# Mutating a minibinder against an ASCH domain-containing protein

The target is an ASCH domain-containing protein from Bacteroidota.

Target sequence: MKVISIRQPWASLIVHGIKDIENRTWKCPEKYIGKRVLIHASGKPVEMRNPNSVFTKAQWDSLLVEFQRKIICAEGIVNSAIIGSVEIIGCSINHPSKWAEKSDDSKGYYENPIYNWVLANPILFPEPIPAKGKLSFWEYPNINSEDDICLCNLVVNERNQVVSYGEYDRCVYCGSKWSK

Starting binder sequence: DDEEALQDLASMLMTARIVRQQGGSEELKAIIKELFTEELKNFEGSEDKRVKFARKAVMNELEML

Modelled complex:
Amino acid sequence: MKVISIRQPWASLIVHGIKDIENRTWKCPEKYIGKRVLIHASGKPVEMRNPNSVFTKAQWDSLLVEFQRKIICAEGIVNSAIIGSVEIIGCSINHPSKWAEKSDDSKGYYENPIYNWVLANPILFPEPIPAKGKLSFWEYPNINSEDDICLCNLVVNERNQVVSYGEYDRCVYCGSKWSK
Amino acid sequence: DDEEALQDLASMLMTARIVRQQGGSEELKAIIKELFTEELKNFEGSEDKRVKFARKAVMNELEML
């Protein structure tokens, strides 16, 4: 199952079923449409002076007061952990959702488009799964064939009961790199 | 492809190990078992020995939850 890293408060809004869009500068690969992914809340939350520096009025006003308070106070907002899962059901440009960032087409084409990954069927975990380091499935676009995570290290390393991605350089068993 | 399957299986294996080692609640363990047992069906048809090995490693980890 792929892991996608998202900054707070967006990760929490997604796993609670409030936010139905993940905005990215790259298109979701077609083979991942209909796939479930783990949601990792990244270590650094969005910098927020006040709600209107981060949210549109429509977005903010749509939140329950309890969620608004949690965001303002950073209460119960977890970082550096897997907090739930969601299904990717589509990928659009200029999706009608209030959560969709818009792409400019004033030149008759999309210059630097924002892709709206459409999300459904969220699962909030009853407790966070602490996970430090990088867990995103597109964080290293050149690693799929040469720099993939070595599973021999995960299976045979009995002394390391808690592991993070990128702790290891190269497996002596299969020769695959463990980190970049 | 097979390298991508190994990445998926590695993520599931590490997630399940963290839950077991840090003492996840029975509710969390049940959710992780259900999600990953269903996901493991997508890897049953692989002829790659590394994918078969990794799939078995994830199954064994889920049994220990």

All structures are computed, and each effect comes from comparing predicted interfaces, with nothing measured.

## Trial 1: S11T

The mutation is S11T, and its consequence is that predicted binding improves. Binder S11, in helix 1, only grazes target M1 and V3. Threonine keeps these light contacts and also brushes target L38. The binder settles into a different position, and its E4 gains a salt bridge to target K2.

The added methyl group plausibly suits these nonpolar neighbours, though the benefit could also come from the repositioning and the new charge pair. S11T is carried forward as the running best.

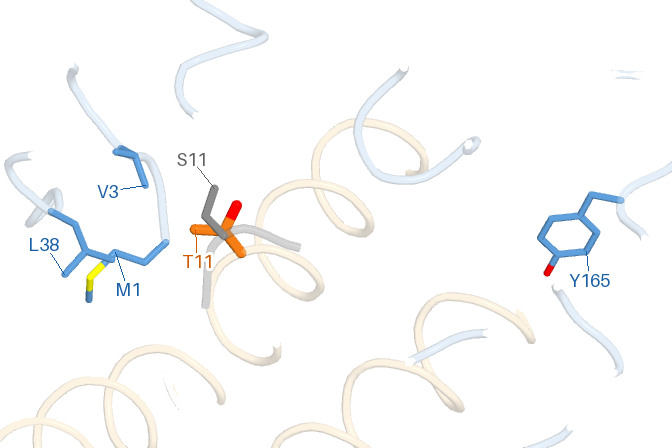
S11T near target M1, V3, L38 and Y165, with the old side chain in gray, the new one in orange and target residues in blue. Each close-up shows one of several predicted models, with close polar atoms joined by dashes; the text follows the consensus of the predictions, so the two can differ.

## Trial 2: L28K

With L28K, the binder is predicted to bind the target much less readily. Binder L28, in helix 2, lies against target F125, P126, E127 and I129. Lysine still reaches P126 and E127, even forming a salt bridge with the latter, but lets go of F125 and I129. Elsewhere, binder L13 gains contact with target L154.

The likely lesson is that a charge pair cannot repay the loss of hydrophobic contact here. L28 stays.

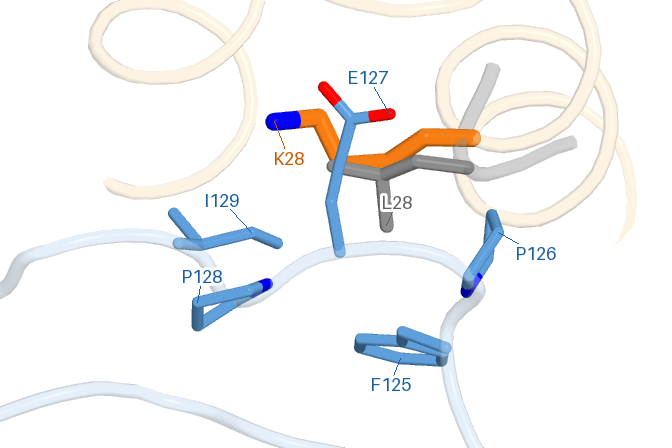
L28K beside the target stretch from F125 to I129.

## Trial 3: E4Q

In the model, E4Q makes the binder bind the target worse. Binder E4, near the start of helix 1, forms salt bridges with target K2 and K31, and both touches and hydrogen-bonds to target Y32. Glutamine retains only its contact with K2, now through a hydrogen bond.

Because glutamine is nearly the same size as glutamate, the result points to the negative charge as what matters beside these lysines. The mutation is dropped.

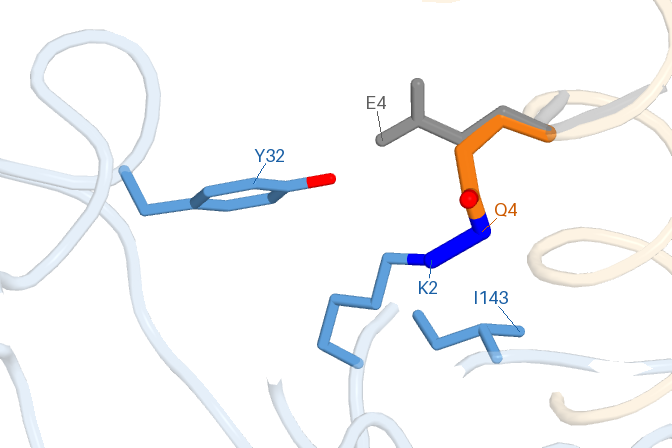
E4Q with target K2, Y32 and I143, the old binder overlaid on the new pose.

## Trial 4: E4I

Carrying E4I, the binder is impaired in predicted binding relative to the running best. Isoleucine can make neither the glutamate's salt bridges nor its hydrogen bond to target Y32, and only skims target K2 and K31. A polar and a hydrophobic replacement both fall short, which strengthens the case for an acidic side chain. E4 is retained.

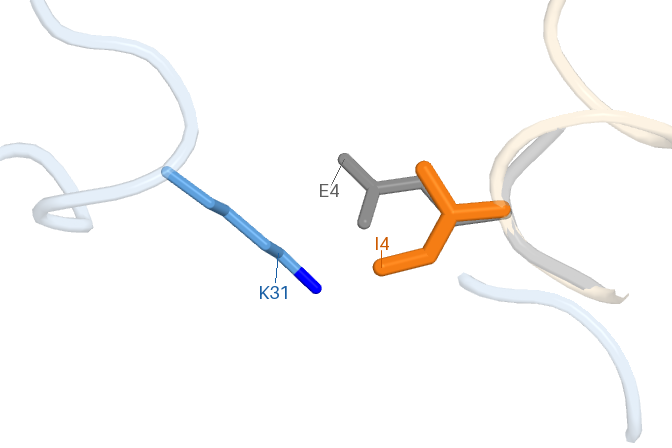
E4I with target K31, the old binder overlaid on the new pose.

## Trial 5: L28Y

As far as predicted binding goes, L28Y is strongly detrimental. Leucine fits against target F125, P126, E127 and I129, whereas the tyrosine variant cannot be placed on the target with confidence, so its contacts are unknown. A large ring with a polar tip may be hard to accommodate on this mostly nonpolar patch. The running best is unchanged.

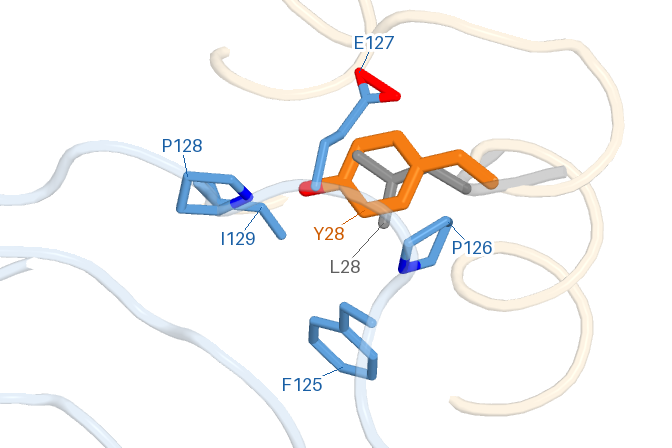
L28Y with target F125 through I129, the variant overlaid on the earlier design's pose.

## Trial 6: V19I

If you make V19I in this binder, predicted binding stays about where it was. Valine and isoleucine at this helix 1 position both rest against target I129. The binder moves, and its E4 loses its packing with target Y32. The extra carbon finds no new partner, suggesting that valine already supplies what the site needs. V19 is kept.

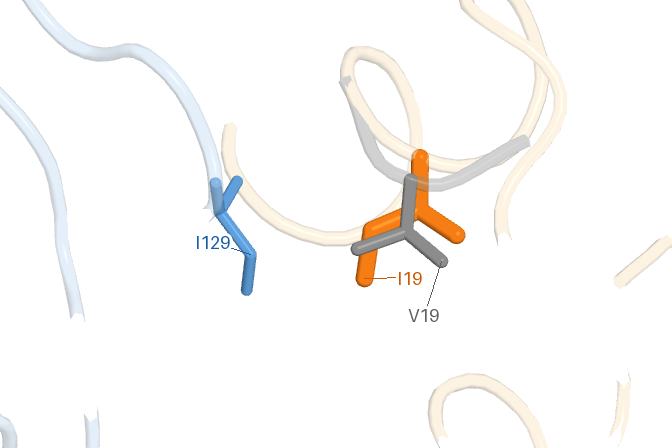
V19I next to target I129.

## Trial 7: L6Y

For L6Y, the computed consequence is that binding worsens. In the running best, binder L6 in helix 1 makes only glancing contact with target Y173, and tyrosine trades this for an equally faint one with target C174. The binder is displaced, its E4 no longer lies against target Y32, and its E3 comes close to target D148, another negative charge.

The cost may therefore arise away from the mutation, through repulsion and lost packing. L6Y is discarded.

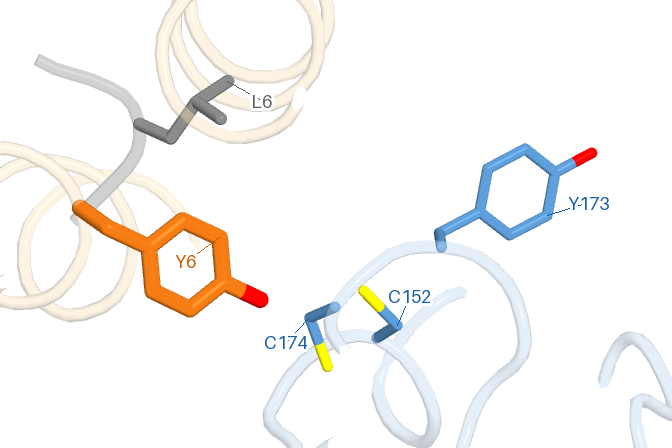
L6Y near target C152, Y173 and C174.

## Trial 8: L28F

Given L28F, the binder is expected to bind the target less readily. Phenylalanine preserves leucine's contacts with target F125, P126, E127 and I129, but the binding geometry changes. Binder Q22 gains a hydrogen bond to the backbone of target P128, and binder L35 reaches target M1 and R36, while binder I32 comes away from target I129.

The ring may disturb the fit of its neighbours. Its penalty is smaller than that of lysine or tyrosine, consistent with a site that prefers nonpolar side chains but is also selective about shape. Leucine remains.

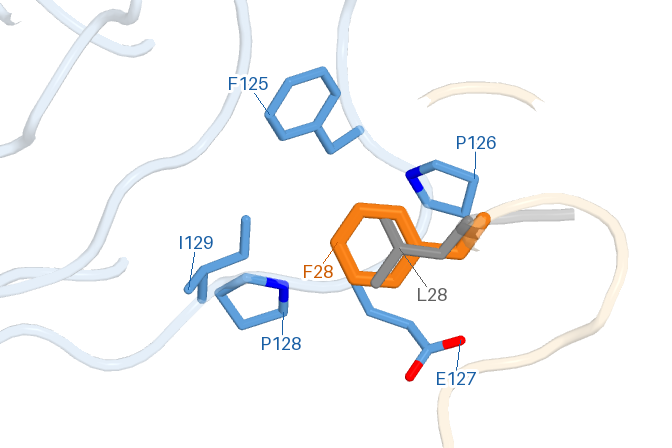
L28F with target F125 through I129, the old binder overlaid on the new pose.

## Trial 9: T15V

The prediction is that T15V makes the binder bind the target better. Binder position 15, in helix 1, contacts target I129 both before and after, so the contacts alone do not explain the gain.

Valine has nearly the shape of threonine, with a methyl in place of the hydroxyl. Removing a polar group from beside an isoleucine plausibly makes the side chain easier to bury. T15V joins S11T in the running best.

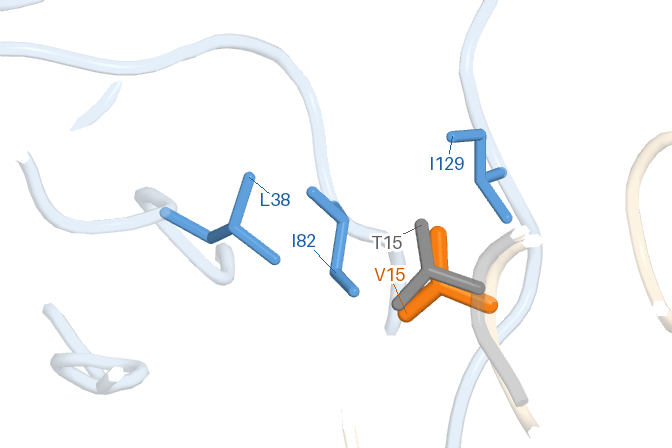
T15V among target L38, I82 and I129.

## Trial 10: D8H

With D8H, the binder falls below the running best in predicted binding. Binder D8, in helix 1, sits against target M1 and K2, with a backbone-to-backbone hydrogen bond to M1 and a salt bridge to K2. Histidine keeps the packing and the backbone bond, and adds a hydrogen bond to the M1 backbone, but loses the salt bridge. As the binder repositions, its E4 also loses its salt bridge to K2.

The new hydrogen bond apparently cannot compensate for leaving target K2 without these acidic partners. D8 stays.

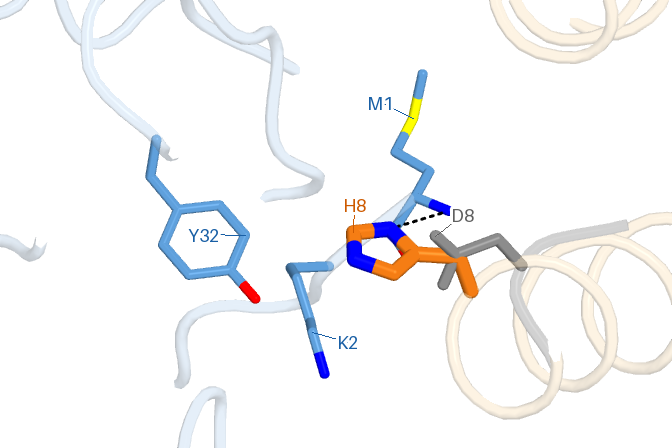
D8H with target M1, K2 and Y32.

## Trial 11: L28A

For modelled binding, L28A is highly detrimental. Alanine reaches only target P126, giving up leucine's contacts with F125, E127 and I129. The binder shifts and its Q22 meets target P130, but binder A10 parts from target L151 and binder R17 loses its hydrogen bond to the backbone of target L154.

Alanine seems too small to fill the site. Together with the other replacements, this suggests that leucine's size, shape and hydrophobicity all matter. The mutation is not kept.

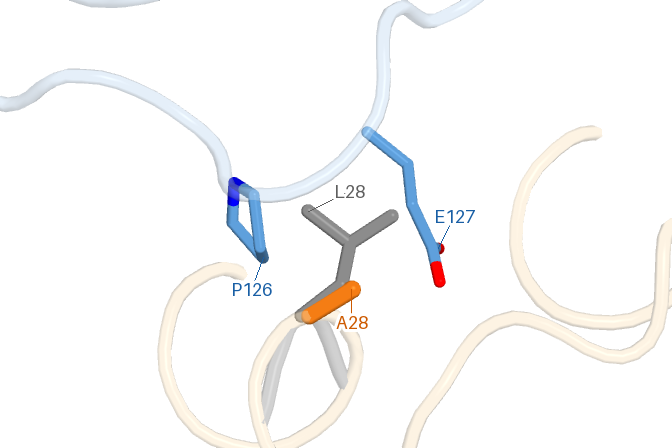
L28A with target P126 and E127, the old binder overlaid on the new pose.

## Trial 12: T11L

Make T11L, and predicted binding stays roughly level. In the running best, binder T11 now nestles against target F137, whereas leucine leans on target V3. Binder Q22 gains contact with target P130, and binder R17 loses its hydrogen bond to the L154 backbone of the target.

These exchanges may cancel out. Both residues offer more nonpolar surface than the original serine, but bulk beyond threonine brings no evident benefit. T11 is retained.

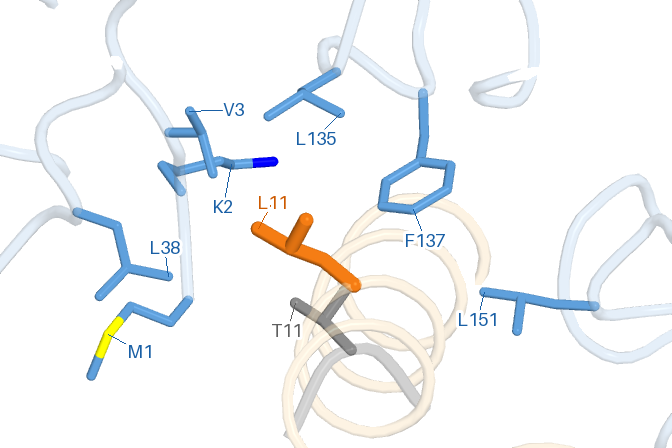
T11L surrounded by target M1, K2, V3, L38, L135, F137 and L151.

## Trial 13: F53Y

The consequence of F53Y is that predicted binding holds about steady. Binder F53, in helix 3, rests on target V156. Tyrosine touches it only lightly, and binder A10 loses contact with target L151. Neither change registers in the outcome, which suggests that the V156 contact contributes little. F53 stays.

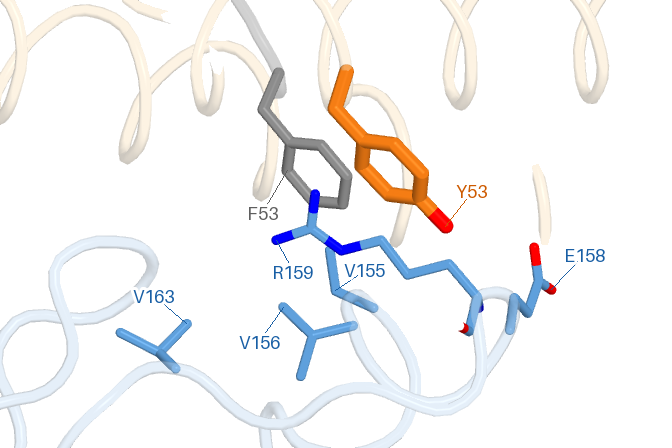
F53Y near target V155, V156, E158, R159 and V163.

## Trial 14: F53L

Bearing F53L, the binder is predicted to bind the target much as before. Leucine lies against target N157 in place of V156. With both tyrosine and leucine tolerated, this position appears to need neither an aromatic ring nor one particular partner. The running best stands.

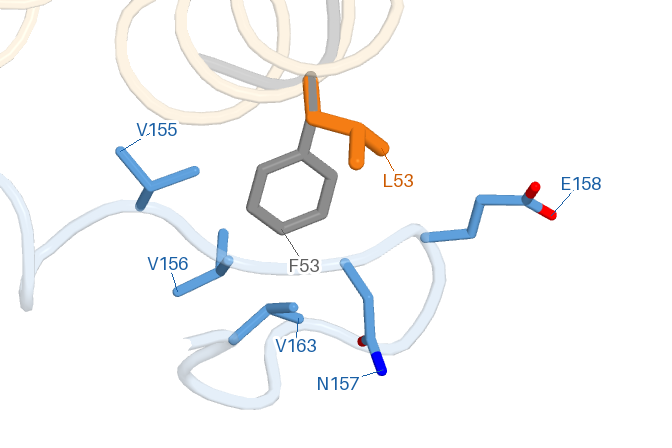
F53L near target V155, V156, N157, E158 and V163.

## Trial 15: Q21S

According to the model, Q21S makes the binder bind the target essentially no differently. Neither glutamine nor serine at this helix 1 position keeps a stable contact with the target, so shortening the side chain presumably leaves the interface alone. The mutation is not carried forward.

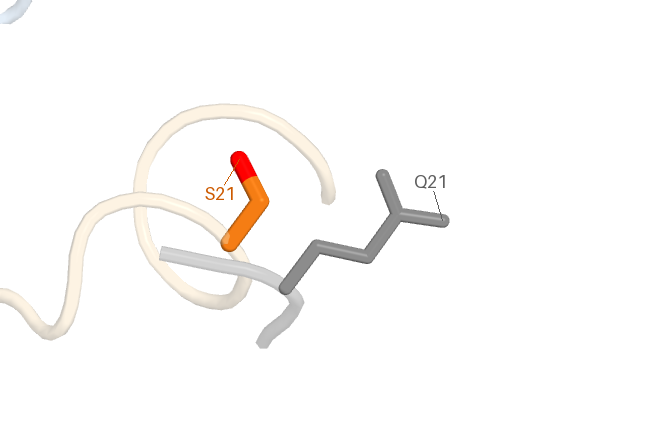
Q21S, with no target residue close enough to be drawn.

## The final design

The best design overall carries S11T/T15V. Its interface is confidently modelled, and its predicted binding is far better than that of the starting binder.

Final binder sequence: DDEEALQDLATMLMVARIVRQQGGSEELKAIIKELFTEELKNFEGSEDKRVKFARKAVMNELEML

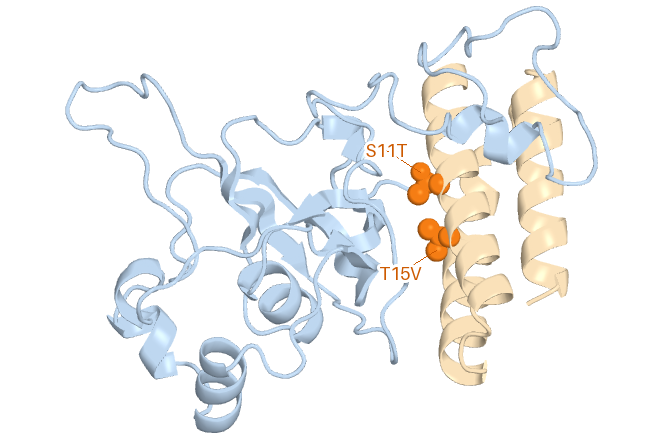
The whole final complex, with the target in pale blue, the binder in pale orange and the side chains that differ from the start as orange spheres.

## What this target wants from a binder

The predictions favor close hydrophobic coverage of target F125, P126 and I129. Binder position 28 is the most sensitive one tested and does best with leucine. Nearby, position 15 prefers valine to threonine, and position 19 accepts valine or isoleucine. Binder I18, I31, I32 and L35 also cover this patch, though they are untested.

The predictions also favor acidic side chains at binder positions 4 and 8, with E4 pairing with target K2 and K31, and D8 with K2. Position 11, near target V3 and F137, does better with threonine than serine, and leucine serves about equally well. Binder A10, L13, M14 and R17 add contacts around target L151 and L154, while positions 21 and 53 tolerate the substitutions tried.

The changes to avoid, on these predictions, are removing either negative charge, putting a small, charged or aromatic residue at position 28, and placing tyrosine at position 6. The computed gains come from small changes that add nonpolar character where the binder already faces hydrophobic target residues.